# Shaping a minibinder against the ATP synthase epsilon chain

The target is the epsilon chain of a bacterial ATP synthase: MTNFHIDILTLDREIFSGEVTSVTLPGVEGVFTALAKHMAFVTPLTFGEVVYRDANNKQTNLSIARGVFSTDGKSATLLIEDASFASEISEEKALAARQRAEELIKKGVSKEDKAAAIYQYRKSLVDIRVVRKLRNVAR

The starting design is a 64-residue minibinder: MRKKLSFNLEGLSADSIKTKEDFLKFLEEVGLKNPEDFSKFRSKKERREFIKLIFSGLRKFFDS

Predicted starting complex, target first:
Amino acid sequence: MTNFHIDILTLDREIFSGEVTSVTLPGVEGVFTALAKHMAFVTPLTFGEVVYRDANNKQTNLSIARGVFSTDGKSATLLIEDASFASEISEEKALAARQRAEELIKKGVSKEDKAAAIYQYRKSLVDIRVVRKLRNVAR
Amino acid sequence: MRKKLSFNLEGLSADSIKTKEDFLKFLEEVGLKNPEDFSKFRSKKERREFIKLIFSGLRKFFDS
């Protein structure tokens, strides 16, 4: 399969830069997979899992918050507000983060604080799901 | 002389973004049509400010 170049970036760091054969992404209208020579397009992404395969067929799984994906078929850029490698997620910390976010949502805090808590809640749910998926598939 | 990429961020705002169509139009206006242009900022500060602007638009889209 033909490769394409992808840059995966957050605000402050480069998560990955290199050749991949595929990337699967949580689009706002559903999960989709981008391959080399894909028609040029740009789309927002929602909370979910990103899975990419490098040129050596090594799979990497990310838990992401929201983002944007852009490709012209030769190169792609993935911008992500918050990203975690599945292999580095602590399930225990993700469960605690979910609980803290739930408590903030219940308290009836300001609109801004509630939005941040909902964001944290959604990210923690993805974290939990992704780390459990990786652990259970290995069995 | 290698053509220098420039993004004019003056006057660009995410405040009016309500729909997916608004967000996609905003992305086109800020120049996210060519993914390679995304990675060719003059400085890390300019890249950071551009990404912050994109994320502000993304936030407005999801909040709407």

The site lies largely on the target's strands, where Val42, Pro44, Val68 and Leu79 offer nonpolar surface. Neighboring loops add Leu11, Val28 and the charged Asp12, Glu29, Arg66, Asp72 and Glu81. The binder meets this surface with three helices.

All structures and outcomes here are computed, and none has been tested experimentally. Each round mutates the best binder so far, called the reference, and is compared with it.

## Round 1: positions 23 and 52

Glycine in place of Phe23, with glutamate in place of Lys52, is predicted to destabilize the complex severely. In the reference, Phe23 in helix 1 covers the target's Pro44 and Val68, while Lys52 in helix 3 leans on the target's Leu11. The variant cannot be placed reliably. Losing the ring is a plausible cause, but the charge reversal could also contribute.

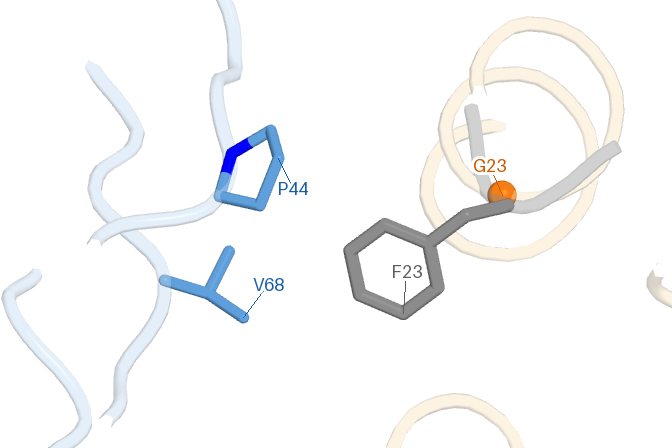
Glycine in place of Phe23, overlaid on the earlier pose near Pro44 and Val68, with the old side chain gray, the new residue orange and target residues blue. In every panel, a dashed line is a polar contact in that particular model; the description keeps to bonds found in a majority of the models.

## Round 2: position 48

Tyrosine in place of Arg48 leaves predicted stability about the same. This helix 3 position keeps touching the target's Leu11 but gives up its salt bridge to Asp12. Elsewhere, the binder's Leu32 gains a backbone hydrogen bond to the target's Ser70. The bridge seems dispensable, and the mutation is not kept.

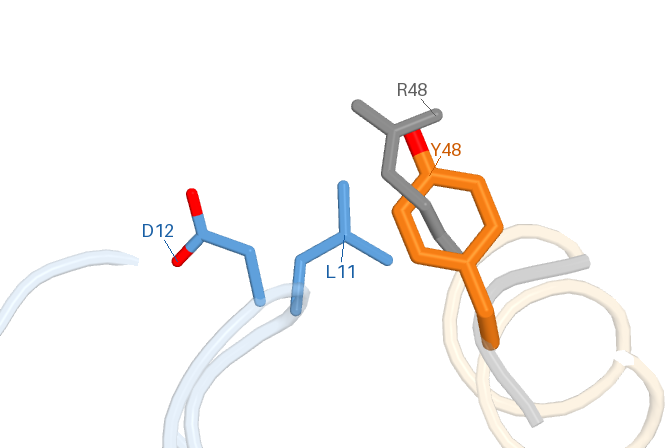
Tyrosine in place of Arg48, beside the target's Leu11 and Asp12.

## Round 3: position 55

The calculation disfavors valine in place of Phe55. The helix 3 ring spans the target's Leu11, Leu79, Ile80 and Glu81, whereas valine reaches only Glu81. Nearby binder residues gain and lose contacts, apparently without making up for the uncovered hydrophobic surface.

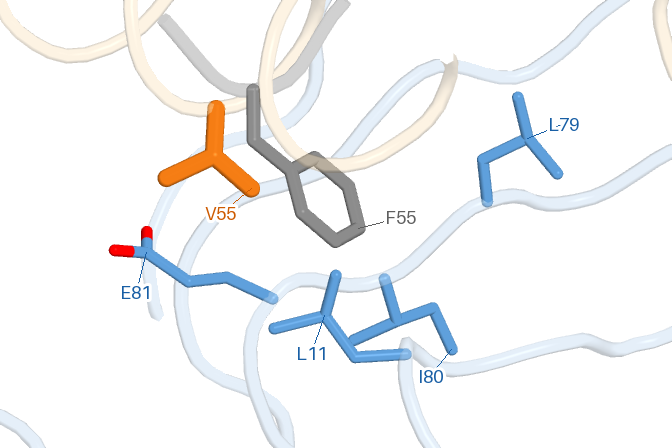
Valine in place of Phe55, with the target's Leu11, Leu79, Ile80 and Glu81.

## Round 4: positions 23 and 38

Together, methionine in place of Phe23 and serine in place of Phe38 are predicted to destabilize the complex. Methionine holds on to the target's Pro44 but loses Val68. In helix 2, Phe38 rests on the target's Thr77 and Leu79, while serine finds no lasting partner. Both mutations remove nonpolar contact, so either could be responsible.

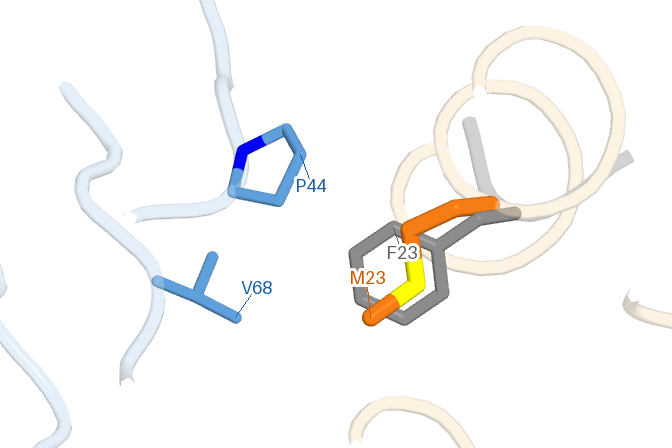
Methionine in place of Phe23, near the target's Pro44 and Val68.

## Round 5: position 58

Tryptophan in place of Leu58 is strongly disfavored by the calculation. Leucine, on helix 3, nestles against the target's Arg66, Gly67, Val68 and Glu81. With tryptophan, no trustworthy binding arrangement emerges, which suggests that the double ring is too bulky for this spot.

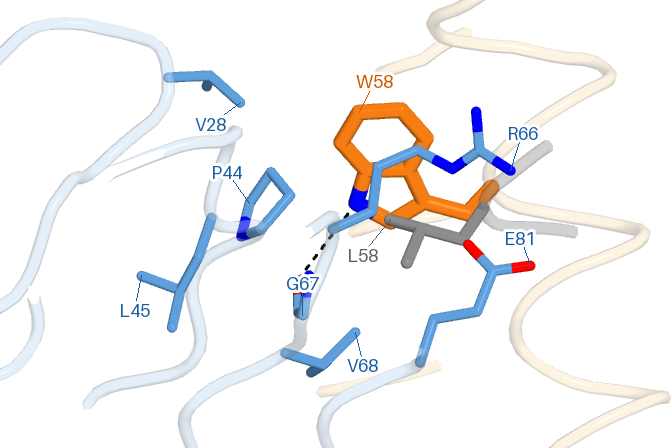
Tryptophan in place of Leu58, among target residues including Arg66, Gly67, Val68 and Glu81.

## Round 6: positions 38 and 39

Leucine in place of Phe38, combined with lysine in place of Ser39, is predicted to stabilize the complex. Leucine preserves the ring's contacts with the target's Thr77 and Leu79. Next door in helix 2, serine only grazes the target's Asp7, whereas the longer, positive lysine forms a salt bridge with it. That pairing may help, though neither mutation is tested alone. Both enter the new reference.

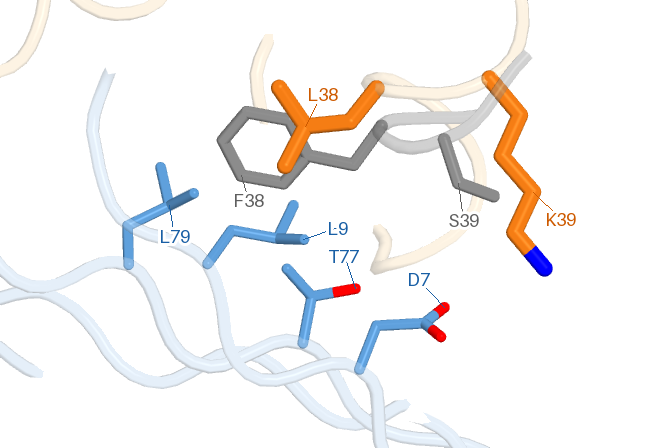
Leucine in place of Phe38 and lysine in place of Ser39, with the target's Asp7, Leu9, Thr77 and Leu79.

## Round 7: position 59

The calculation is essentially indifferent to aspartate in place of Arg59. On helix 3, a glancing contact with the target's Arg66 becomes a salt bridge, while the binder's Pro35 loses touch with the target's Ser70. Surface charge pairs often gain little because they compete with water, which may apply here. The reference stands.

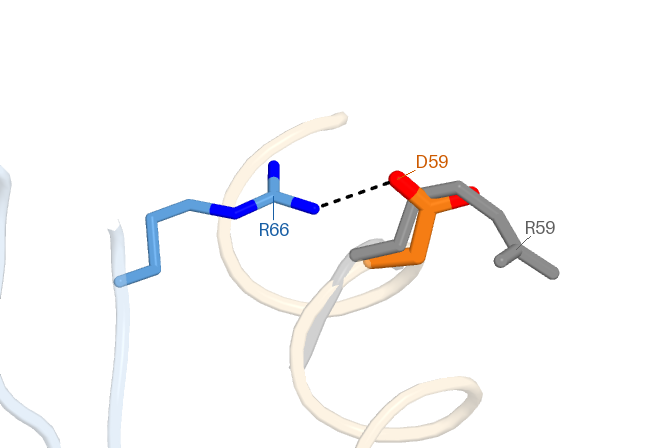
Aspartate in place of Arg59, facing the target's Arg66.

## Round 8: positions 23 and 35

A large predicted destabilization follows from glutamine in place of Phe23 and alanine in place of Pro35. Phe23 normally covers the target's Pro44 and Val68. Pro35, in helix 2, fits against the target's Ser70, Thr71, Asp72, Ser75 and Ala76, with a backbone hydrogen bond to Thr77. The variant has no dependable pose, perhaps because one nonpolar anchor turns polar while another shrinks.

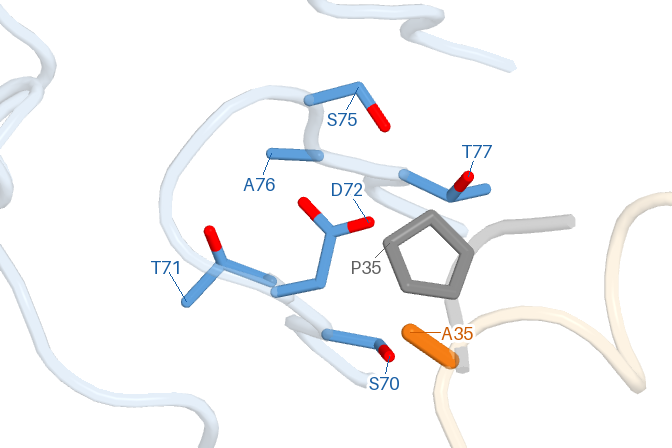
Alanine in place of Pro35, with the target's Ser70, Thr71, Asp72, Ser75, Ala76 and Thr77.

## Round 9: positions 48 and 63

With lysine in place of Arg48 and asparagine in place of Asp63, predicted stability hardly moves. Lysine reproduces arginine's contact with the target's Leu11 and its salt bridge to Asp12. Position 63, in helix 3, only brushes the target's Arg66 either way. The binder's Phe61 slips off the target's Val28 at no evident cost. Neither mutation is retained.

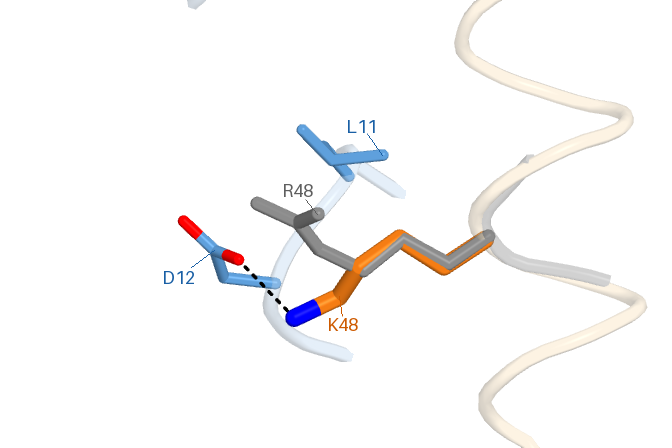
Lysine in place of Arg48, next to the target's Leu11 and Asp12.

## Round 10: position 32

The calculation favors phenylalanine in place of Leu32. From the loop between helices 1 and 2, leucine only skims the target's Val68 and Leu79. The ring settles against the target's Ser70 and Leu79, and the binder's Lys33 gains a backbone hydrogen bond to Ser70. The larger side chain probably fills spare room and steadies the loop. This variant becomes the reference.

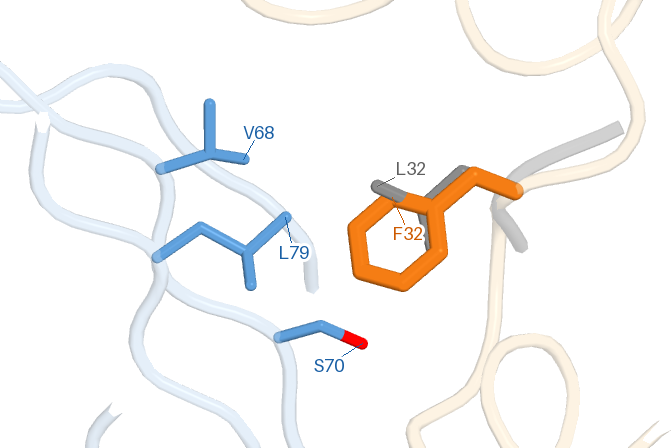
Phenylalanine in place of Leu32, with the target's Val68, Ser70 and Leu79.

## Round 11: positions 42 and 59

Lysine in place of Arg42, alongside aspartate in place of Arg59, is about neutral in the calculation. Position 42 lies in a binder loop and makes no consistent target contact with either residue. Asp59 again pairs with the target's Arg66, but also sits near the target's Glu81, whose like charge may offset the attraction. The reference is unchanged.

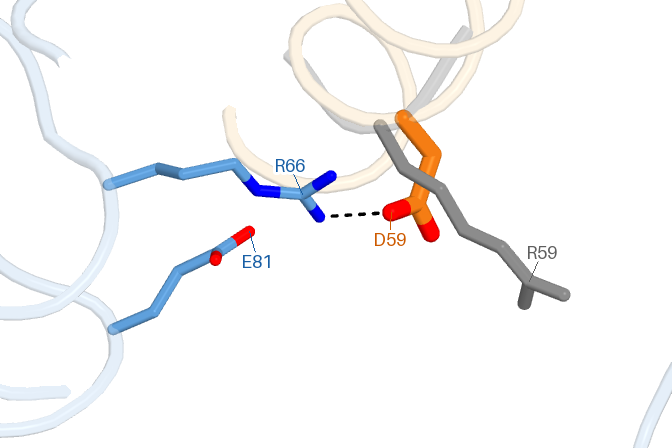
Aspartate in place of Arg59, near the target's Arg66 and Glu81.

## Round 12: positions 32 and 33

Isoleucine in place of Phe32, with leucine in place of Lys33, is predicted to destabilize the complex. Position 32 leaves the target's Ser70 and Leu79 for Phe41, Thr71 and Asp72. Leu33 keeps the backbone hydrogen bond to the target's Ser70 and adds one to Thr77. Meanwhile, helix 1 loses contacts with the target's Val42, Pro44 and Val68, so the loop's new fit appears to come at that helix's expense.

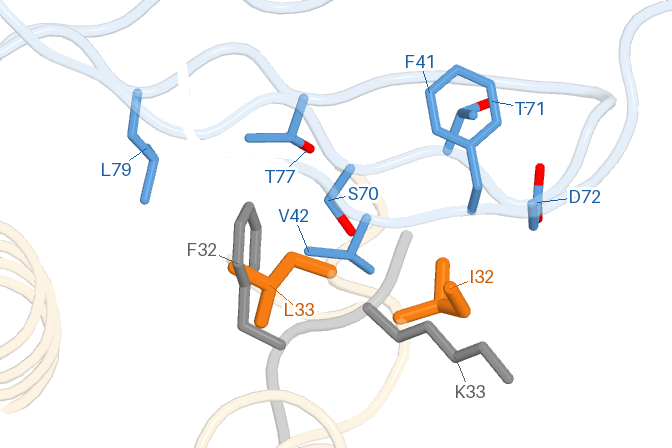
Isoleucine in place of Phe32 and leucine in place of Lys33, with the old binder overlaid on the new pose near the target's Phe41, Ser70, Thr71, Asp72, Thr77 and Leu79.

## Round 13: positions 33 and 62

The calculation heavily disfavors tyrosine in place of Lys33 paired with tryptophan in place of Phe62. The loop's backbone hydrogen bond to the target's Ser70 disappears, leaving only faint contact with Val42 and Ser70. On helix 3, tryptophan retains the target's Thr46 and Arg66 but loses Val28. The binder's Ile51 also parts from the target's Leu79. Either ring could be disturbing the fit.

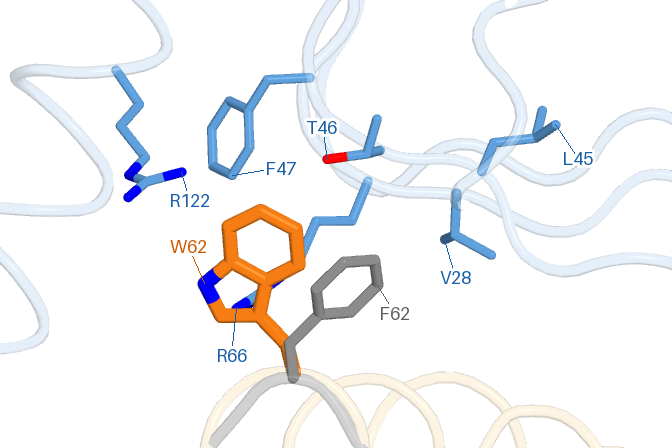
Tryptophan in place of Phe62, among target residues including Val28, Thr46 and Arg66.

## Round 14: position 58

Tyrosine in place of Leu58 is predicted to destabilize the complex greatly. The binder adopts a different pose, in which position 58 abandons the target's Arg66, Gly67, Val68 and Glu81, touching Pro44 and hydrogen bonding to the Val42 backbone instead. As with tryptophan, a big aromatic seems unable to fit where leucine does.

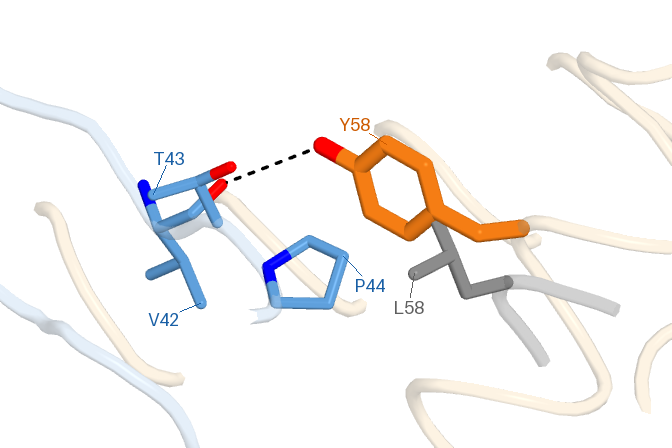
Tyrosine in place of Leu58, with the old binder overlaid on the new pose near the target's Val42, Thr43 and Pro44.

## Round 15: position 55

Arginine in place of Phe55 is sharply disfavored by the calculation. It reaches the target's Leu11 and Glu81 but loses Leu79 and Ile80, and the binder's Lys52 comes away from the target's Leu11. Taken with the valine result, this suggests that the patch needs a side chain that is both broad and nonpolar.

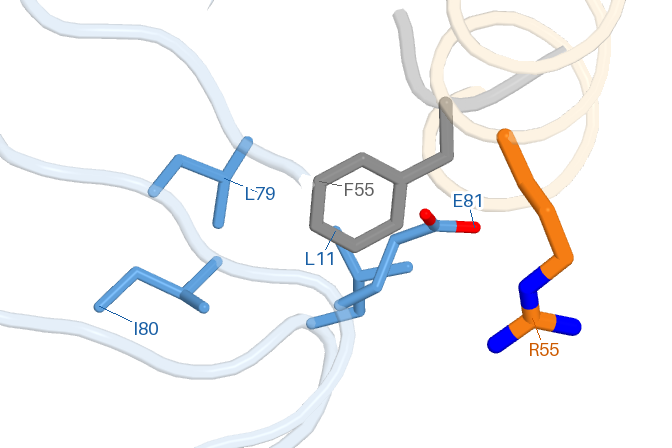
Arginine in place of Phe55, with the target's Leu11, Leu79, Ile80 and Glu81.

## Round 16: position 5

Isoleucine in place of Leu5 makes no appreciable difference to predicted stability. Neither residue engages the target from this loop near the binder's N-terminus, so leucine stays.

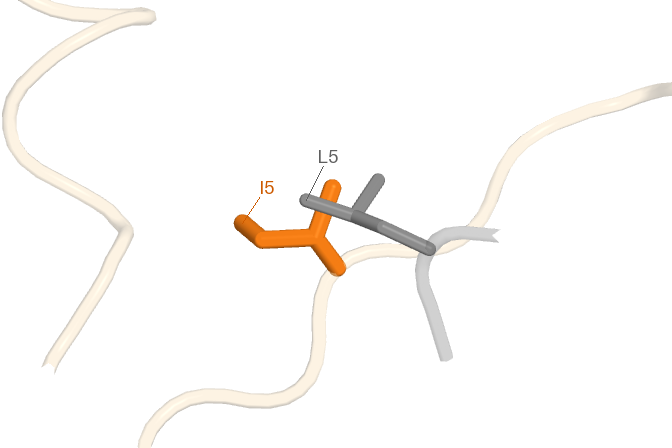
Isoleucine in place of Leu5, with no target residue close enough to draw.

## What the target wants from a binder

The best design is the one from round 10: MRKKLSFNLEGLSADSIKTKEDFLKFLEEVGFKNPEDLKKFRSKKERREFIKLIFSGLRKFFDS

It carries Phe32, Leu38 and Lys39, and the calculation favors it far above the starting design, with a confidently predicted interface.

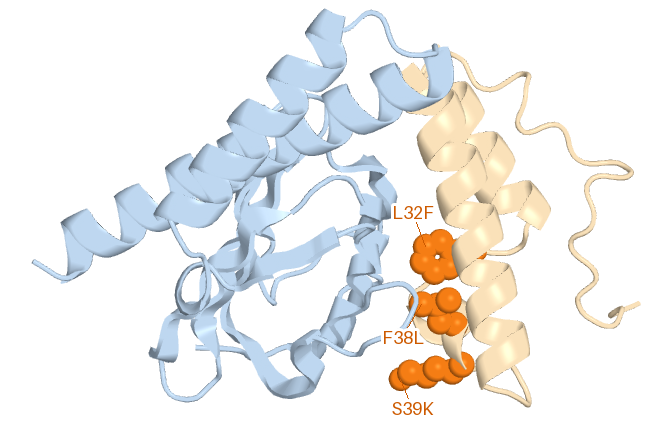
The final complex, with the target pale blue, the binder pale orange and side chains that differ from the start as orange spheres.

The predictions favor well-fitted nonpolar contact, especially around the target's Leu79, which the binder's Phe32, Leu38, Ile51, Ile54 and Phe55 all touch. Single mutations give the clearest guidance: phenylalanine over leucine at binder position 32, a broad hydrophobic ring at 55, and compact leucine at 58. The binder's Phe23, Pro35 and Phe62 also look worth keeping, as does the backbone hydrogen bond from Lys33, though that evidence comes from paired mutations.

Salt bridges appear secondary. Removing one at binder position 48 or adding one at 59 changes little. Lys39 arrives in a favored pair, but its bridge to the target's Asp7 is not among the final model's main contacts. Above all, the predictions argue against shrinking or charging position 55 and against putting a bulky aromatic at 58.